A histidine at the end of a helix, with a tyrosine on the loop just beyond it, marked this site on a DUF86 domain-containing protein from Actinomycetota. A 68-residue minibinder was varied against it, and each candidate was compared with the parent sequence, the best design up to that point. All structures and binding outcomes here are predictions, with no measurements behind them.

Target: MRAVLVDAEVVGRRLREIGRRLAALRDVRSNGESTFLTDLALQAQAERHLQLALQCAIDIALHILADDTDRTPDDYGTAFRELGALGVLESDLADRLRLAAGLRNVLVHAYLEVDPARIWMHLSRLGDLEDYARAVDAYLQRAP

Starting binder: SKYSEEEILQQFKTSDPEVYKILKEKGVEGLFAEDSPFYEAGKTPEGRDKLIKNLKEDAEDMLAIDAQ

Structure prediction before any mutation:
């Protein structure tokens, strides 16, 4: 069984999940900043959708790195930087996704509440995940 | 949960390699060792429970995506 076929199906499921989470996050964002900063339910929804979307993006990166190279990064920021080094992502996009990986790390690994203003900042930058999905699609089209 | 501990551990290999290394080499107690990046979370029962819950939830979500 070829690794590319298995990775493409795994990657494809995660890309579709990112799309579903982005749609939900755009709906949350449509409420506006003032409403978001005072609505605990919207904040919780955004946190969960962001966490899942970012995990899918990280998991895609780790799958590509394992398949295309023989290395496993030690942290999530390193994974996006490595994709930048491989030319899968432009360097500016890789840097922006590194910052988003920091949010996912806090959402999963920390026990304290996340500042809703930080979450809102990421809701204002959903284009970064859209650009990531496009870059991954382009990479898969040129892979053997 | 509906996934074995081994399935959850193996899912971390792809979705959270830092956690995978700690769990494989040192087990759950290793997450809260003084030299762990998660040491601060383990200082309270609430922090410990939240980290473990979040990690399991993440792994289970990824396993569920793959089951579709």
């Amino acid at each position: 069984m070829r690794a590319v076929l298995v990775d493409a199906e795994v990657v494809g499921r995660r890309l579709r999940e990112i799309g579903r989470r982005l749609a939900a996050l755009r709906d949350v964002r449509s409420n506006g900043e003032s409403t978001f900063l005072t609505d605990l339910a919207l904040q919780a929804q955004a946190e969960r959708h962001l966490q899942l979307a970012l995990q899918c993006a990280i998991d895609i990166a780790l799958h590509i790195l394992a398949d295309d190279t023989d290395r496993t990064p030690d942290d999530y920021g390193t994974a996006f930087r490595e994709l930048g080094a491989l030319g899968v992502l432009e360097s500016d996009l890789a840097d922006r996704l590194r910052l988003a990986a920091g949010l996912r790390n806090v959402l999963v690994h920390a026990y304290l509440e996340v500042d809703p203003a930080r979450i809102w900042m990421h809701l204002s930058r959903l284009g970064d995940l859209e650009d990531y999905a496009r870059a991954v699609d382009a990479y898969l089209q040129r892979a053997p | 949960s509906k996934y074995s501990e081994e399935e959850i551990l193996q899912q971390f290999k792809t979705s959270d390699p830092e956690v995978y290394k700690i769990l494989k080499e040192k087990g759950v107690e290793g997450l809260f060792a003084e030299d762990s990046p998660f040491y601060e979370a383990g200082k309270t029962p609430e922090g410990r429970d939240k980290l473990i819950k979040n990690l399991k939830e993440d792994a289970e979500d990824m396993l569920a995506i793959d089951a579709q």

At the start, the binder's Asp16, Phe38 and Leu51 surrounded that histidine, His109. Asp16 also bonded to the target's Tyr76 and Arg104. The binder's fifth helix ran along the site from the target's Tyr111 to Arg13 and Arg14.

The first candidate, Q68K, left computed binding about the same. At the binder's C-terminus, Gln68 had only grazed the target's Arg13 and Arg20. Lysine formed a salt bridge with Glu17 but brought its positive charge near Arg20, and the two effects may have cancelled. The parent sequence stayed.

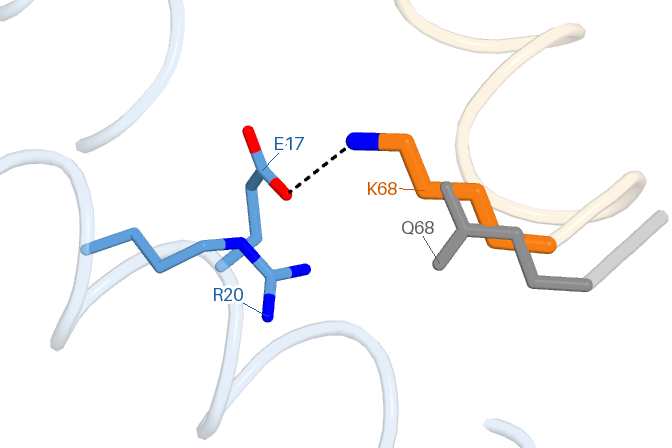
Q68K near the target's Glu17 and Arg20, with the old side chain gray, the new one orange and target residues blue. In every panel, a dashed line is a polar contact in that particular model; the discussion ignores those that don't recur across predictions.

With V19A and L51I together, computed binding went down. Val19, in the binder's second helix, had brushed the target's His109, while Leu51, in the fifth, had packed against it. The candidate had no reliable placement on the target. Shrinking one side chain and reshaping the other may have loosened the fit around the histidine, though neither mutation could be blamed alone.

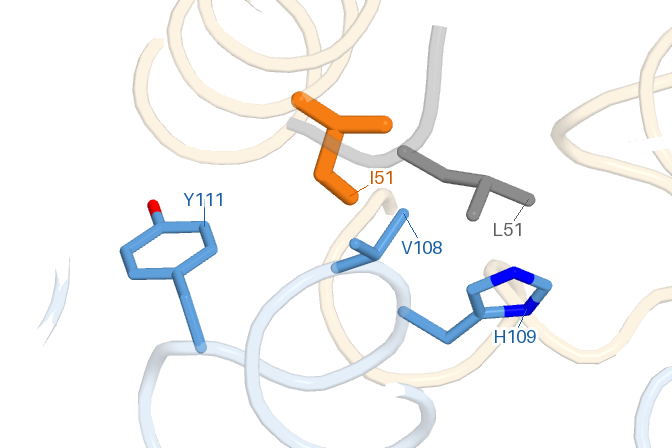
L51I beside the target's Val108, His109 and Tyr111.

N54Y was predicted to diminish binding. Asn54, in the binder's fifth helix, had hydrogen-bonded to the backbone of the target's Leu107 and rested against Val108. With tyrosine, the complex could not be modelled with confidence. A compact amide can approach a backbone closely, and the large ring probably could not.

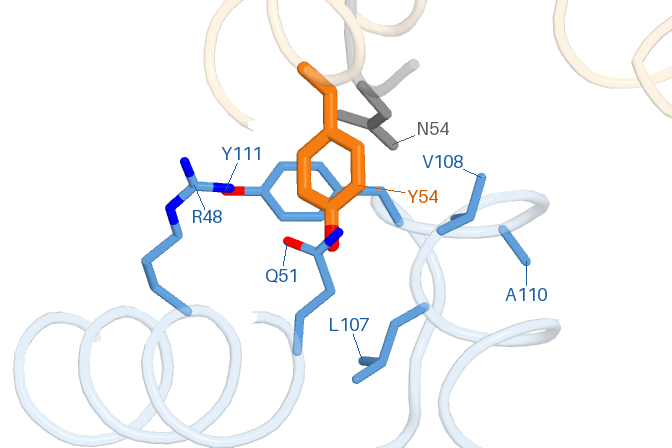
N54Y among the target's Gln51, Leu107, Val108 and Tyr111.

E18G was expected to be a much stronger binder and became the parent sequence. Glu18, in the binder's second helix, had made no lasting target contact. Glycine formed a backbone hydrogen bond to the target's Tyr76, while the binder's Ser15 lost its own. Nearby, Val19 now packed on the target's Pro73, and Lys21 formed a salt bridge with Asp70. Removing the side chain apparently let this helix settle against the target's loop.

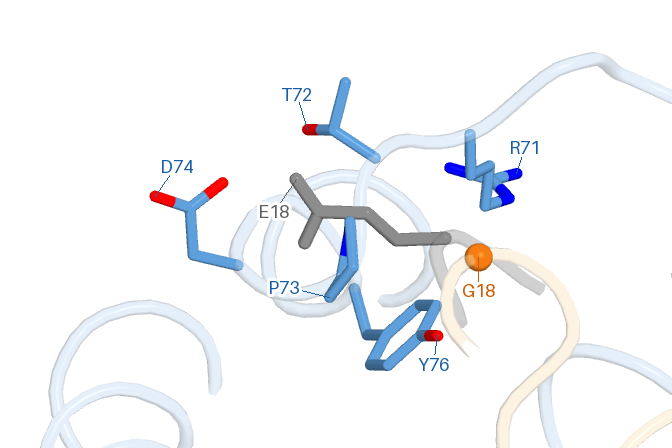
E18G next to the target's Arg71, Thr72, Pro73 and Tyr76.

Q11R lowered computed binding. Gln11, in the binder's first helix, had scarcely reached the target's Asp59. Arginine made a salt bridge there but also approached the target's Arg14. Elsewhere, the binder's Glu40 gained contact with Tyr111 and Gln68 with Arg20, while Asp58 lost its packing on Gln55. Repulsion from Arg14 may have outweighed the gains.

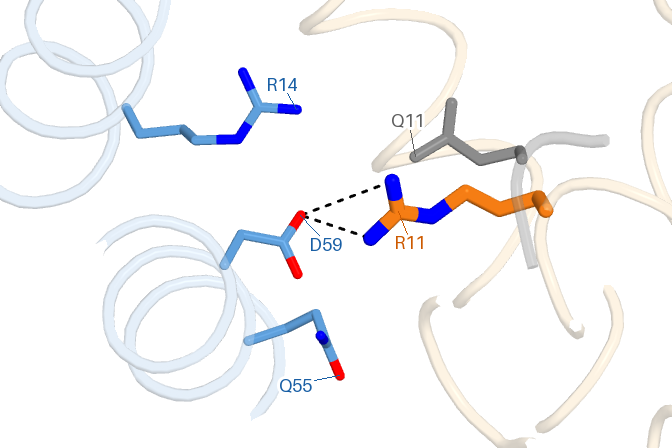
Q11R with the target's Arg14, Gln55 and Asp59.

The pair I22F and K50R gave a candidate expected to bind more weakly. In the binder's second helix, phenylalanine packed on the target's Pro73 as isoleucine had. In the fifth, arginine kept Lys50's packing on Tyr111 but traded a salt bridge with Glu113 for a hydrogen bond to the Tyr111 backbone. Either that trade or the bulkier ring could have been responsible.

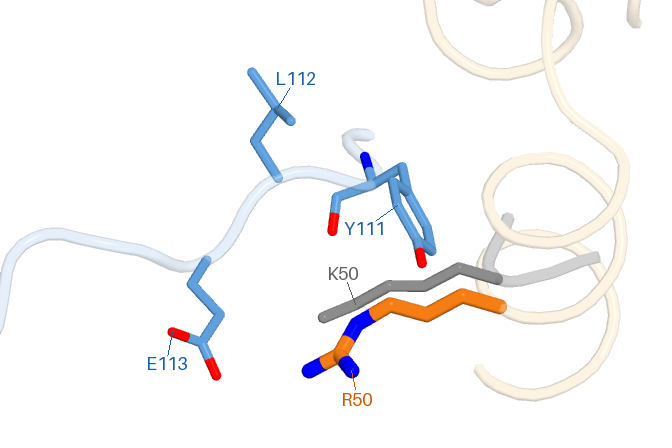
K50R alongside the target's Tyr111, Leu112 and Glu113.

Computed binding fell sharply with P17Y and E40L. The binder's Pro17, at the start of the second helix, had packed against the target's Leu62 and Tyr76, whereas Glu40, in the fourth, had only skimmed Tyr111. No dependable complex emerged. Proline's closer contacts made its loss the likelier cause, but the pair could not establish that.

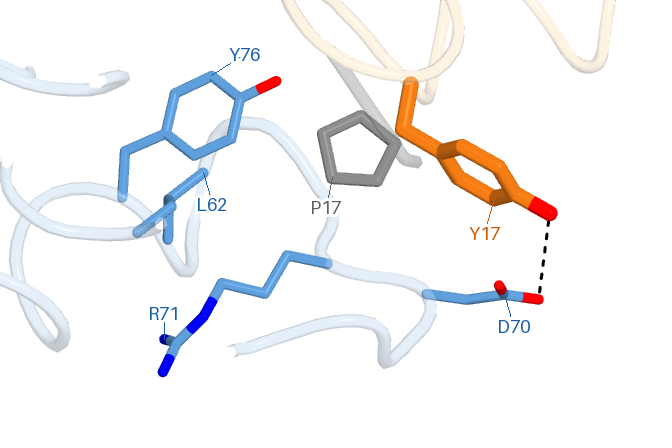
P17Y near the target's Leu62, Asp70, Arg71 and Tyr76.

G18P was predicted to diminish binding greatly. The binder's Gly18 had hydrogen-bonded through its backbone to the target's Tyr76, and with proline the binder's position became uncertain. Proline adds bulk, restricts the backbone and lacks an amide hydrogen, any of which could have spoiled that close approach.

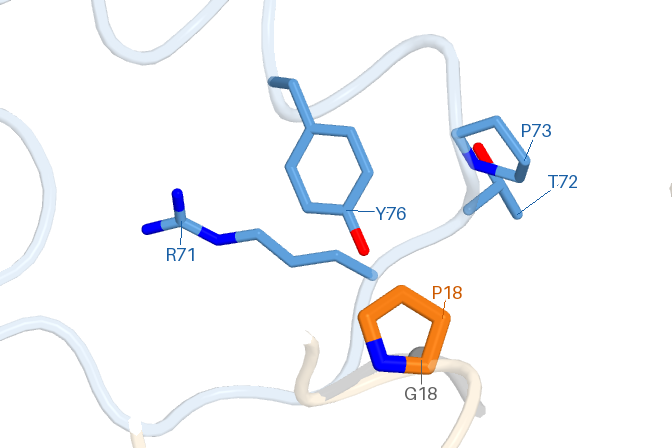
G18P facing the target's Arg71, Thr72, Pro73 and Tyr76.

P17N was expected to be a far weaker binder. The binder's proline had lain against the target's Leu62 and Tyr76, and asparagine gave no trustworthy arrangement. Here the loss of Pro17 was enough by itself, suggesting that its compact nonpolar ring suited this patch and perhaps steadied the start of the helix.

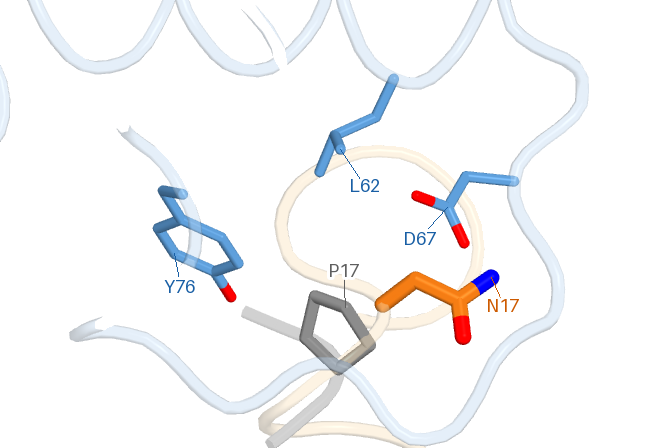
P17N beside the target's Leu62, Asp67 and Tyr76.

Under G18A, computed binding went down. Alanine kept the backbone bond to the target's Tyr76 and added packing on Thr72 and Pro73. The binder's Val19 lost Pro73, however, while distant Gln68 gained a hydrogen bond to Arg20. Even a methyl group seemed enough to shift the second helix against the loop.

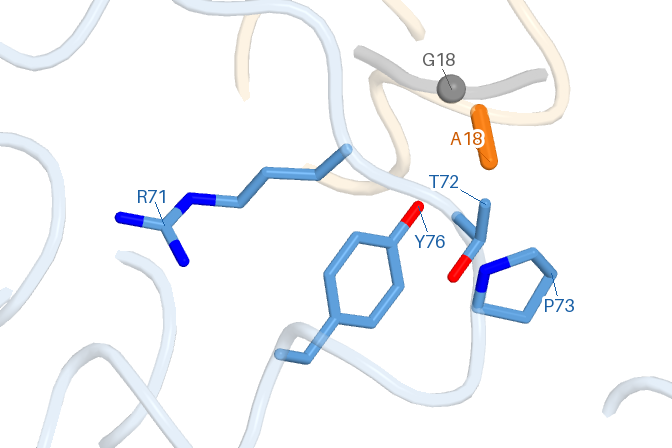
G18A against the target's Thr72, Pro73 and Tyr76.

D58L was predicted to boost binding and was carried forward. Asp58, midway along the binder's fifth helix, had a hydrogen bond to the target's Gln51 and a salt bridge with Arg104. Leucine gave up both but kept the packing on Gln55 and Val108, and the binder's Asn54 gained a bond to the Val108 backbone. Burying a charge here may have cost more than its polar contacts repaid.

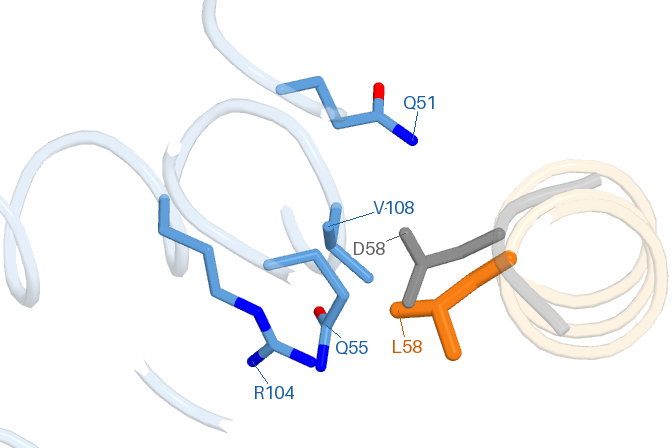
D58L among the target's Gln51, Gln55, Arg104 and Val108.

Combining L51E and I65S sent computed binding steeply down. In the binder's fifth helix, Leu51 had packed on the target's His109 and Ile65 on Glu17. The candidate could not be placed convincingly. Both mutations replaced a hydrophobic side chain with a polar one, plausibly loosening the helix at both ends, though their shares were unknown.

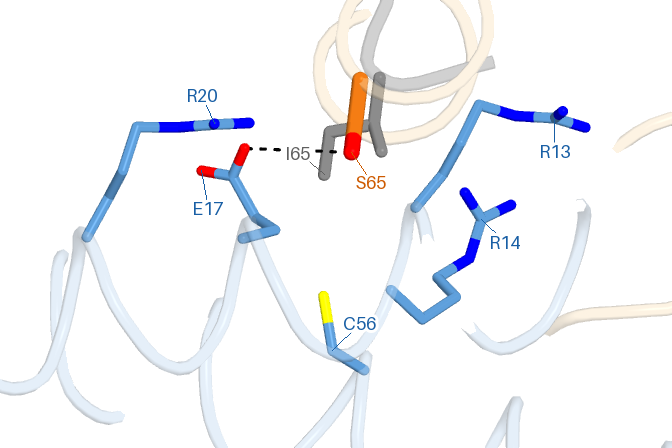
I65S near the target's Arg13, Arg14, Glu17 and Arg20.

With T14A and L58N, computed binding went up, and this candidate became the parent sequence. In the binder's first helix, Ala14 made only glancing contact with the target's Asp59 and Leu62, as threonine had. Asn58 kept the packing on Gln55 and Val108 and added hydrogen bonds to Gln51 and Gln55, while Asn54 lost its bond to the Val108 backbone. A neutral amide may have offered polar contacts without aspartate's burial cost, but neither mutation was tried alone.

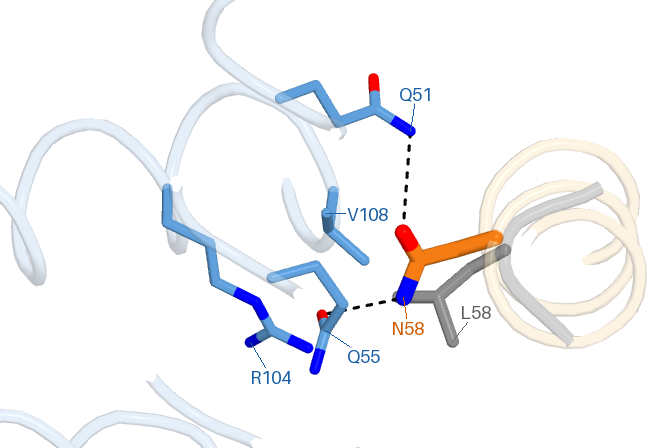
L58N with the target's Gln51, Gln55, Arg104 and Val108.

G18E, restoring the starting residue, was expected to be a weaker binder. Glutamate packed on the target's Thr72 and Pro73, and a backbone bond to Arg71 replaced the one to Tyr76. The binder's Asp16 lost its packing on Tyr76, and Val19 and Ile22 lost Pro73. As with alanine, the side chain seemed to gain contacts at its neighbours' expense.

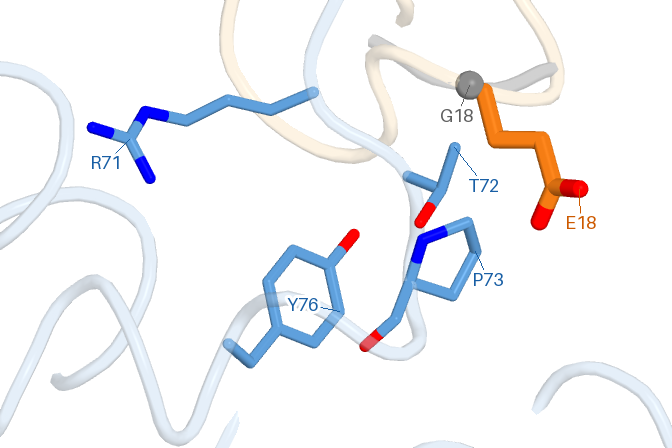
G18E beside the target's Arg71, Thr72, Pro73 and Tyr76.

P37Y made little difference to predicted binding and was not kept. Pro37, in a binder loop, had packed on the target's Pro73. Tyrosine also reached Asp74 and His109, but the binder's Ile22 lost its contact with Pro73, which perhaps offset the gain.

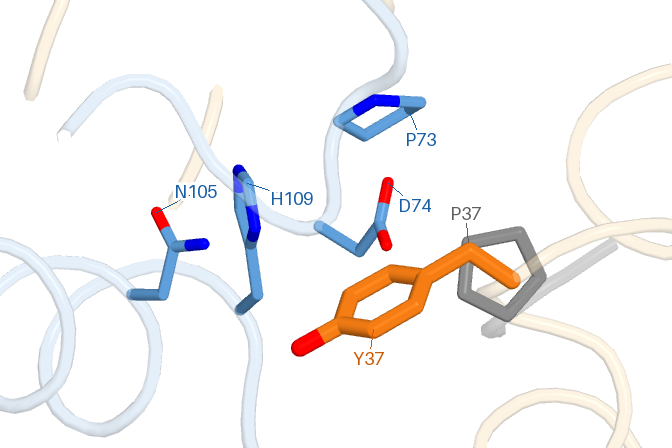
P37Y near the target's Pro73, Asp74 and His109.

Computed binding also held level with Q68N, and the parent sequence remained. The binder's Gln68 had by then been hydrogen-bonded to the target's Arg20, whereas the shorter asparagine held no consistent contact. That bond at the chain's end apparently contributed little.

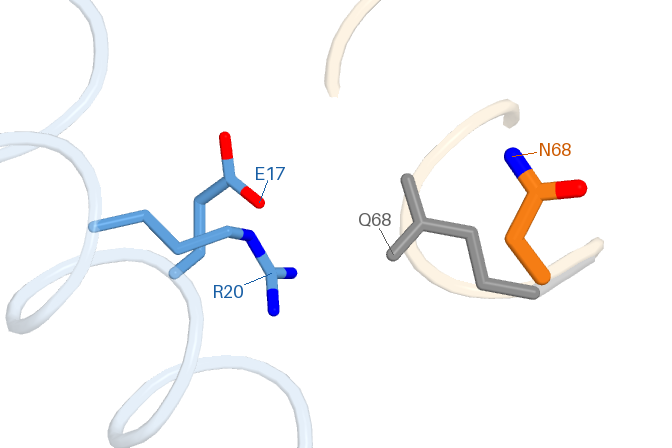
Q68N with the target's Glu17 and Arg20.

The best design overall carried T14A, E18G and D58N, the last reached by way of leucine. It had a confidently modelled interface and was expected to be a far stronger binder than the starting design.

Final binder: SKYSEEEILQQFKASDPGVYKILKEKGVEGLFAEDSPFYEAGKTPEGRDKLIKNLKENAEDMLAIDAQ

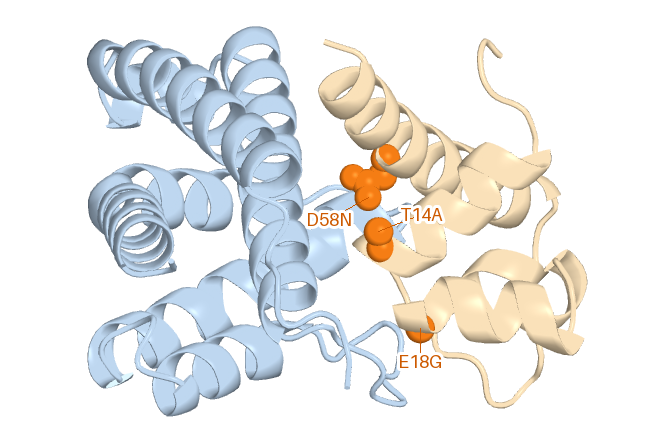
The final complex, with the target pale blue, the binder pale orange and the side chains that differ from the start as orange spheres.

The predictions favored a binder that lay close against the target's Pro73 and Tyr76, using proline at position 17 and glycine at 18, with Val19 and Ile22 packing on Pro73 and Lys21 pairing with Asp70. The target's His109 stayed enclosed by Asp16, Phe38 and Leu51. Along the fifth helix, the favored design had a small amide at 54 for the target's backbone, an uncharged residue at 58, and hydrophobic side chains at 51, 62 and 65. Its Asp61 met the target's Arg48, and Asp66 met Arg13 and Arg14, although neither aspartate was varied. Positions 37 and 68 tolerated the changes tried.

The predictions argued against replacing Pro17, adding a side chain at 18, putting a bulky ring at 54, placing arginine at 11 near the target's Arg14, or making 51 and 65 polar together.